A phenylalanine, exposed on a strand between a tyrosine and an arginine, lay in the middle of the binding site on the target, a PqqD family protein from Streptosporangiales. Against it sat a 63-residue minibinder with two helices. Nothing here was measured at the bench: the structures and all changes in binding were computational predictions.

Target sequence: MDLQHFPIREKEVRAYRVDGKTILFRYLDRYQTNEVGGFIVARCDARHTVDDIVLSLMERYEIDRERALGAVTGFLRDMRAKGFLRLTDKNEA

Starting binder sequence: MSEEEEELIKRAIRLHDEIVDLVKKIKERGYGEFPREEIAYLESLQDELEEVFDKLEEIEEEQ

Co-folded model of the target and the binder:
């Protein structure tokens, strides 16, 4: 996974926060993630690199880079495989 | 988060569940059938869900 790429939600995906959880809706799929996953999804906006998200997670949860990197990249791979997000090589701000 | 926002999300979940179930039932009928009444109902559920999403987006833009 290229740490300088920008995660972005797929355009048909809607995400809403409920009680510290985030629910992702896609046409025939729905997924609920925990607080950490919601934190990551909120930054899948084509303005943060994967590495930016890793650094943010390290600061927010006071964990080392190895643990943050594993959590972020594992989550992004899973969500990409499910069709909820993609990675782009461009800042789309 | 407001009670209105929470209620809309719960409604979106229920509508989405019904849409997924209905699409599954339509697919299980096999090819050669055209269940016009069920398609119309599916379309009405999709329209309803879109309206709920529009309302949620309006609320979040105001925050």

That phenylalanine, the target's Phe25, was covered by Ala12, Ile13 and His16 from the binder's first helix and Phe53 from its second. The target's Tyr16 met binder residues Ile9, Phe53, Leu56 and Glu60, while the binder's Val20 and Val23 rested against Leu28 in a target loop. Salt bridges joined binder Asp17 to target Arg30, and binder Glu50 and Glu57 to target Arg14. Each variant was made from, and compared with, the best design so far, called the incumbent.

The first variant carried H16R, and predicted binding was weaker. The binder's His16 had lain against target Phe25, Asp29 and Arg30, hydrogen-bonding to Arg30 and to the backbone of Arg26, Tyr27 and Asp29. With arginine, the binder could not be placed reliably. Backbone hydrogen bonds demand precise distances and angles, which a long, flexible side chain probably could not reproduce.

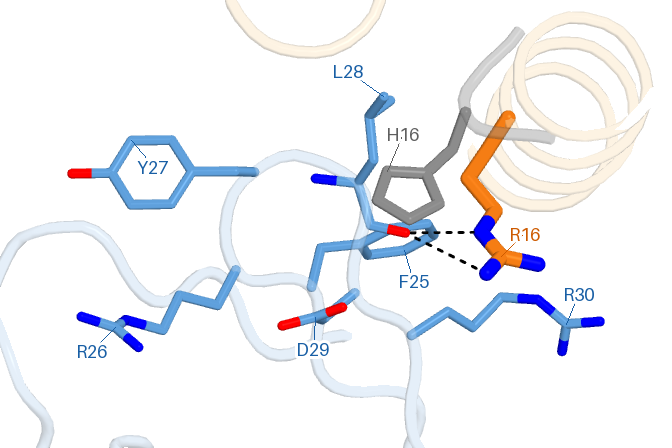
H16R beside target residues Phe25 through Arg30, with the old side chain in gray, the new one in orange and the target's residues in blue. Dashes in these pictures mark polar contacts in a single prediction; a bond that most other predictions lack is treated as absent in the text.

E6R, early in the first helix, increased predicted affinity. The binder's Glu6 had held a negative charge close to another, on the target's loop residue Asp19, and arginine formed a salt bridge there instead. One edit thus appeared to remove a repulsion and add an attraction. This variant became the incumbent.

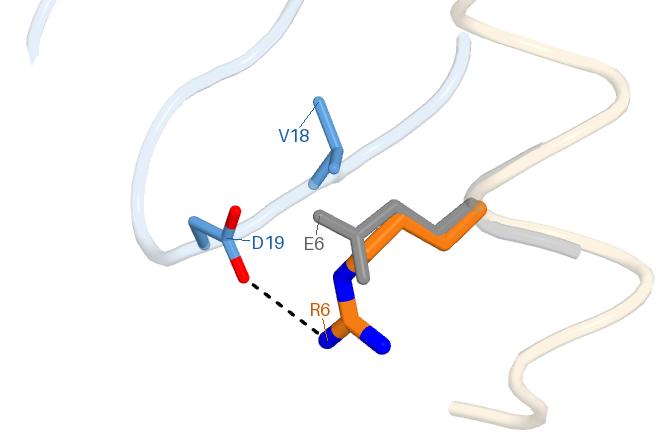
E6R with the target's Val18 and Asp19.

At the binder's N-terminus, M1Y was computed to be unfavorable. Methionine had touched the target's Val18, and tyrosine touched both Val18 and Asp19. The contacts did not explain the loss, but they showed that reaching more of the target was no guarantee of a gain.

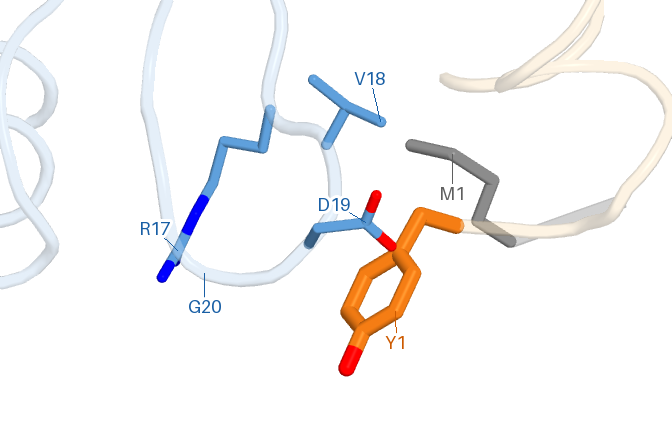
M1Y alongside target Arg17, Val18, Asp19 and Gly20.

A12V, in the first helix, was predicted to weaken binding. Valine sat against the target's Phe25 as alanine had, but the binder's His16 lost its hydrogen bond to target Arg30. The extra methyl groups may have crowded a close fit and shifted the helix enough to disturb its next turn.

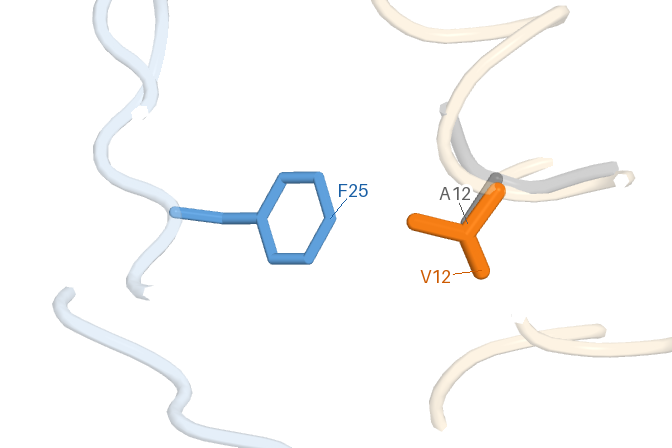
A12V facing the target's Phe25.

With I13D, predicted affinity decreased sharply. The binder's Ile13 had nestled among target Ile23, Phe25 and Arg30, and the aspartate variant gave no dependable bound structure. Although a nearby arginine might seem to invite an acid, this patch was largely nonpolar, and stripping water from a carboxylate there likely cost more than any pairing could repay.

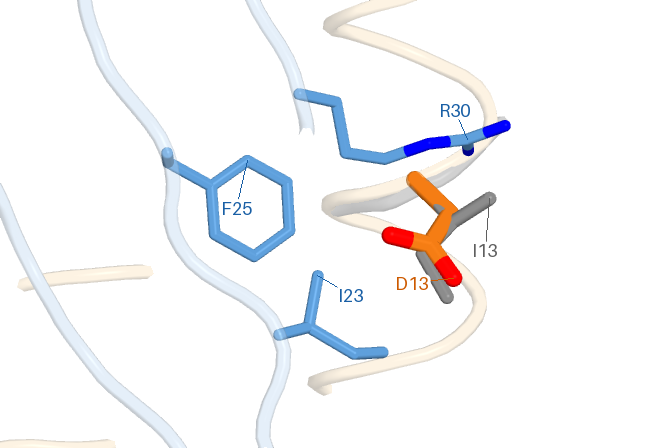
I13D among target Ile23, Phe25 and Arg30.

Q46R, in the second helix, left predicted binding about the same. The binder's Gln46 had hydrogen-bonded to target Tyr27 in the starting model but only grazed it in the incumbent, and arginine did no more. So marginal a contact apparently offered little to gain or lose, and glutamine stayed.

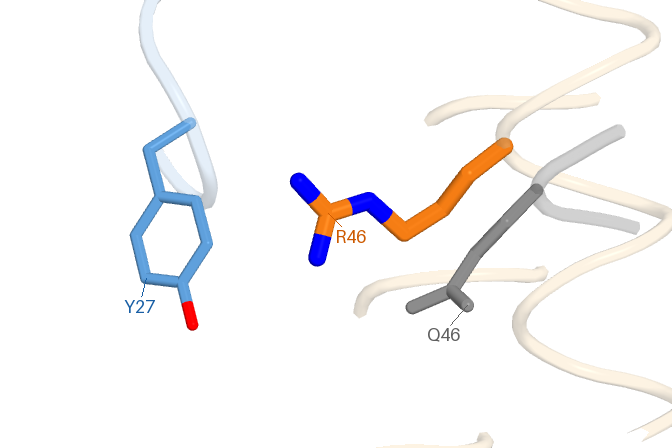
Q46R near the target's Tyr27.

A12F was computed to be strongly unfavorable. Where the binder's alanine had fitted against target Phe25, phenylalanine left the complex without a trustworthy arrangement. Aromatic rings often pair well, but they need room. Together with the milder penalty for valine, this suggested a space that suited only a small side chain.

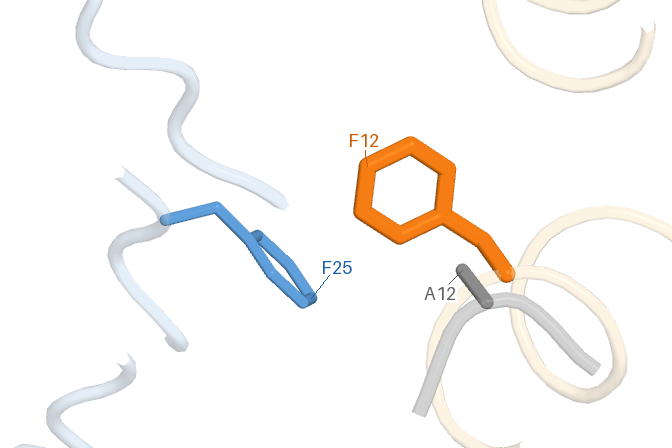
A12F opposite the target's Phe25.

Predicted binding was much weaker with F53K. From the binder's second helix, Phe53 had spanned target Arg14, Tyr16 and Phe25, and with lysine the binder's placement became uncertain. The likely reasons were the loss of a broad ring against the target's aromatic surface and the arrival of a positive charge beside its Arg14.

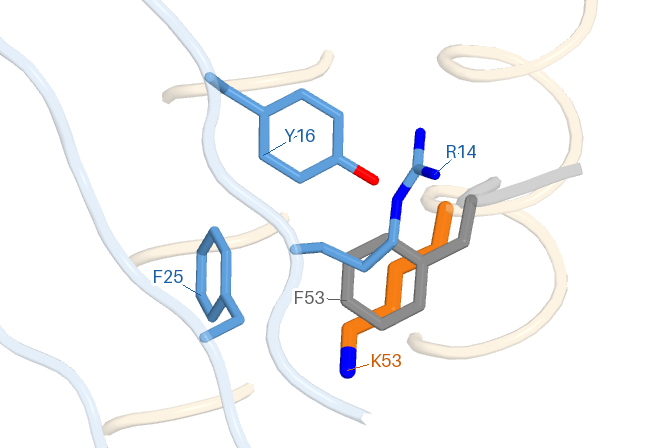
F53K with target Arg14, Tyr16 and Phe25.

E57D, a turn farther along that helix, was predicted to strengthen binding. In the incumbent, the binder's Glu57 only brushed target Arg14, despite their salt bridge in the starting model. Aspartate made that bridge and hydrogen-bonded to target Tyr16, which also gained a hydrogen bond from the backbone of binder Phe53. The charge was unchanged, so the shorter side chain presumably positioned it better. E57D joined E6R in the incumbent.

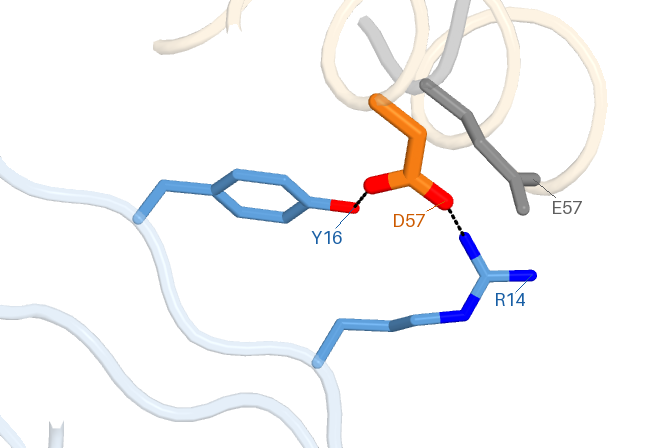
E57D beside the target's Arg14 and Tyr16.

H16N brought a large decrease in predicted affinity. Asparagine kept the contact with target Phe25 and the hydrogen bond to Arg30, but bonded to the backbone of Leu28 in place of Arg26, Tyr27 and Asp29. Elsewhere, binder Ile13 came away from Phe25, and hydrogen bonds from binder Gln46 and the Phe53 backbone disappeared. A small amide seemed unable to stand in for the histidine ring along this target loop.

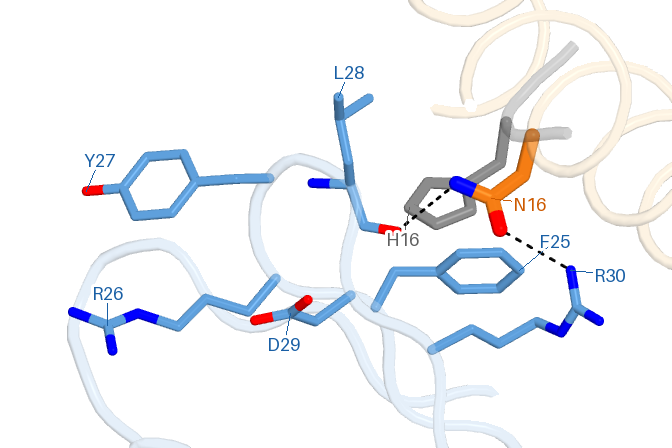
H16N and the target segment from Phe25 to Arg30.

The double edit I19T/L56Y was computed to be unfavorable. In the binder's first helix, position 19 scarcely reached target Tyr27 with either side chain. In the second, Tyr56 kept leucine's contact with target Tyr16 and added a hydrogen bond to the backbone of target Arg17. However, binder Gln46 traded its hydrogen bond to Tyr27 for simple packing, and the bond from the binder's Phe53 backbone to Tyr16 was lost. Those losses may have outweighed the new bond, though neither edit could be blamed alone.

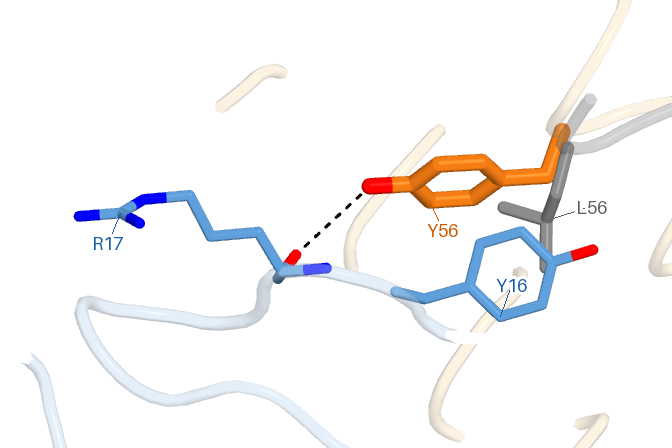
L56Y with target Tyr16 and Arg17.

For I13Q/E50Y, predicted binding was weaker. The binder's Gln13 touched target Phe25 and Arg30 as isoleucine had, along with Ile23, and its backbone hydrogen-bonded to Arg30. On the second helix, Tyr50 leaned against target Arg14 where glutamate had made a salt bridge. Either a polar amide in a nonpolar patch or the missing charge pair could have been responsible.

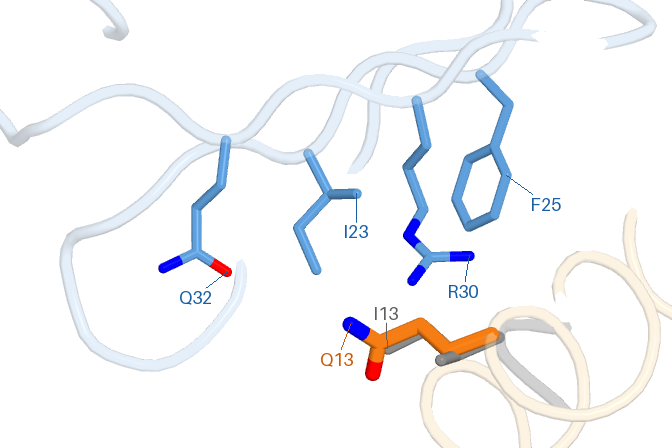
I13Q among the target's Ile23, Phe25, Arg30 and Gln32.

Predicted affinity increased with M1Q/K10Y. The binder's Gln1 exchanged methionine's contact with target Val18 for a hydrogen bond to the backbone of target Arg17. In the first helix, Lys10 had lacked a steady partner, whereas Tyr10 lay over target Val18 and Asp19 and hydrogen-bonded to the latter. Binder Arg6 also settled against Val18, and binder His16 against target Leu28, although the hydrogen bonds from His16 to target Arg30, Gln46 to target Tyr27 and the Phe53 backbone to target Tyr16 were lost. Fuller engagement around Asp19 plausibly outweighed these losses. The edits were not tested separately, and both passed into the incumbent.

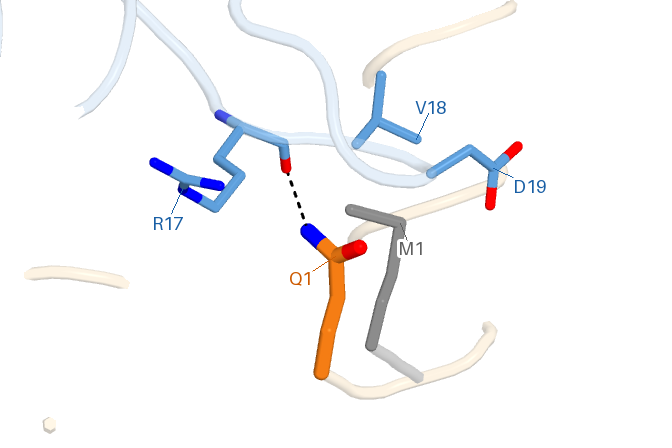
M1Q next to target Arg17, Val18 and Asp19.

I39Q made no appreciable difference to predicted binding. Neither isoleucine nor glutamine at this second-helix position kept any lasting contact with the target, which probably explained why the change in polarity mattered so little. The incumbent stood.

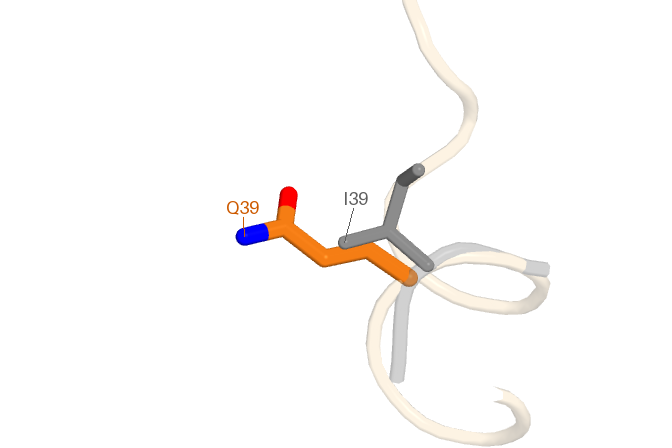
I39Q on the binder, with no target residue close enough to draw.

K27R was computed to be roughly neutral and was not kept. Late in the binder's first helix, lysine had no regular contact with the target, and arginine merely skimmed its Leu28. The edit preserved the charge and seemed too peripheral to matter.

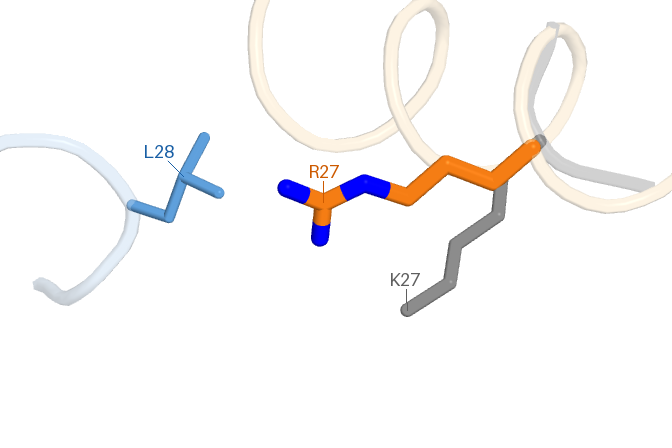
K27R near the target's Leu28.

I13F/E60R was predicted to weaken binding greatly. The binder's Phe13 touched only target Arg30, giving up isoleucine's contacts with Ile23 and Phe25. Near the end of the second helix, Arg60 stayed against target Tyr16 and hydrogen-bonded to the backbone of target Ala15, but brought its positive charge close to the target's Arg9. Binder His16 regained its bond to Arg30. A poorly fitting ring, charge repulsion or both could have caused the drop.

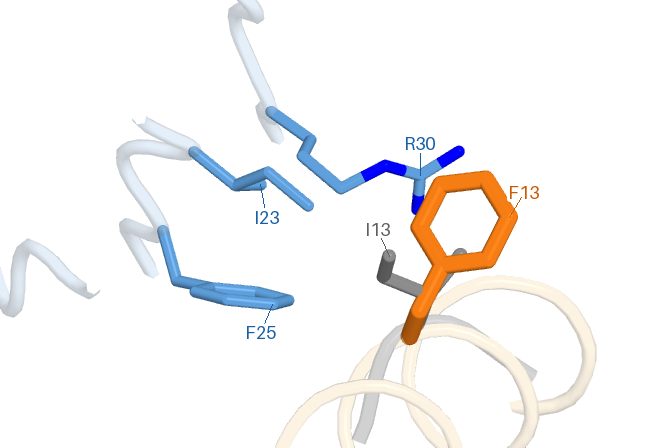
I13F with target Ile23, Phe25 and Arg30.

With H16E, predicted binding was far weaker. Glutamate formed a salt bridge with target Arg30 and kept contact with Phe25 and the Asp29 backbone, but lost the packing against Leu28 and Asp29 and the backbone bonds to Arg26 and Tyr27. Binder Gln1 gained a contact with target Val18, while binder Ile13 left target Ile23 and binder Glu50 lost its bridge to target Arg14. As with the other replacements for histidine, the likely cost was a poorer fit to the loop, which even a new charge pair did not offset.

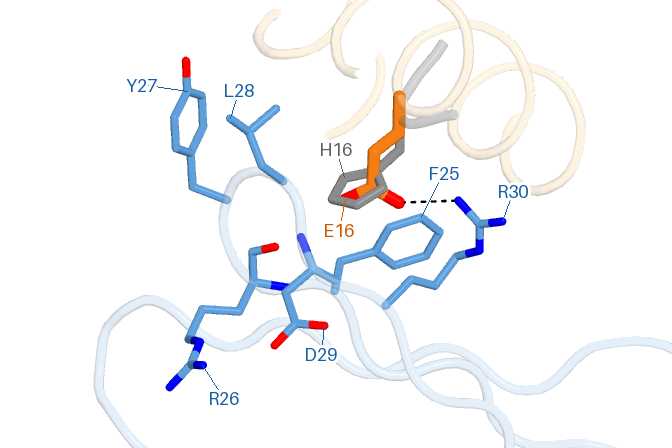
H16E alongside target residues Phe25 through Arg30.

R29I/L56I left predicted affinity essentially unchanged. Binder position 29, in the first helix, had no stable target contact before or after. Ile56 met target Tyr16 as leucine had, and binder Asp54 picked up a salt bridge with target Arg14. Exchanging similar aliphatic side chains appeared to be tolerated, but the incumbent was retained.

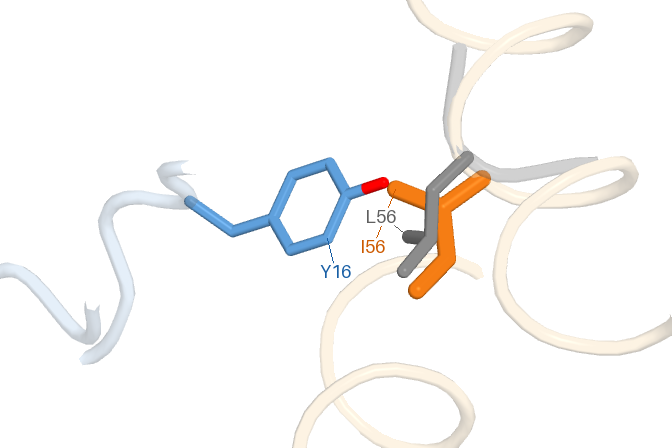
L56I against the target's Tyr16.

Predicted binding was about the same with E60D. The binder's Glu60 had rested on target Tyr16, and the shorter aspartate hardly reached it. That contact at the end of the helix therefore seemed to contribute little, and the edit was not carried forward.

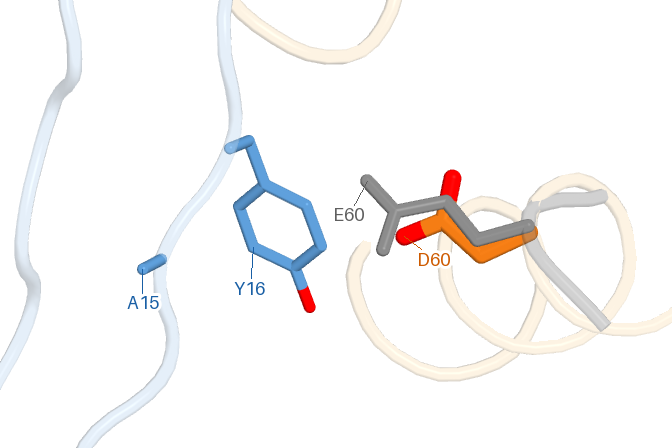
E60D near target Ala15 and Tyr16.

The best design overall was M1Q/E6R/K10Y/E57D. Its interface was modelled with confidence, and its predicted binding was much stronger than that of the starting binder.

Final binder sequence: QSEEERELIYRAIRLHDEIVDLVKKIKERGYGEFPREEIAYLESLQDELEEVFDKLDEIEEEQ

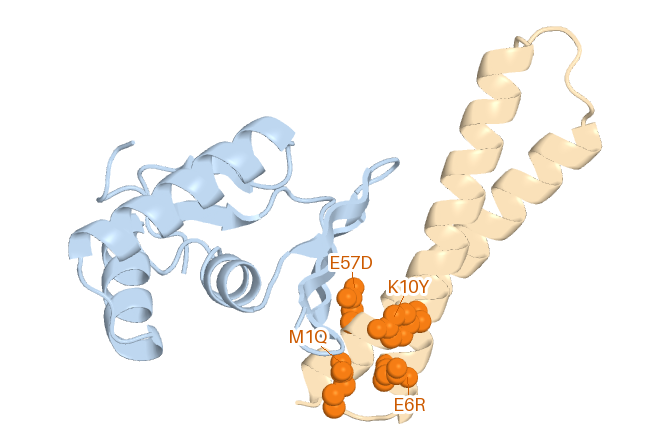
The final complex, with the target in pale blue, the binder in pale orange and the side chains that differ from the start as orange spheres.

The predictions favored a binder that kept a close fit around the target's Phe25. On the binder, that meant a small alanine at 12, a branched nonpolar isoleucine at 13, an aromatic phenylalanine at 53, and a histidine at 16 to hydrogen-bond with the backbone of the target's loop. Nonpolar side chains at binder positions 9, 20 and 23 flanked this core but were never varied, while leucine or isoleucine seemed to serve at 56.

The predicted gains came at the rim. Around the target's Arg17, Val18 and Asp19, the models preferred arginine at binder position 6 and, as a pair, glutamine at 1 and tyrosine at 10. Facing the target's Arg14 and Tyr16, they preferred a short aspartate at 57, with binder Glu50 and Asp17 remaining as partners for target Arg14 and Arg30, respectively. They argued against added bulk at 12, an acid at 13 or 6, lysine at 53, tyrosine at 1, and every replacement tried for His16. Glutamine and phenylalanine at 13 were also suspect, though each was tested only alongside another edit. A new hydrogen bond or salt bridge did not rescue predicted affinity when the central fit was disturbed.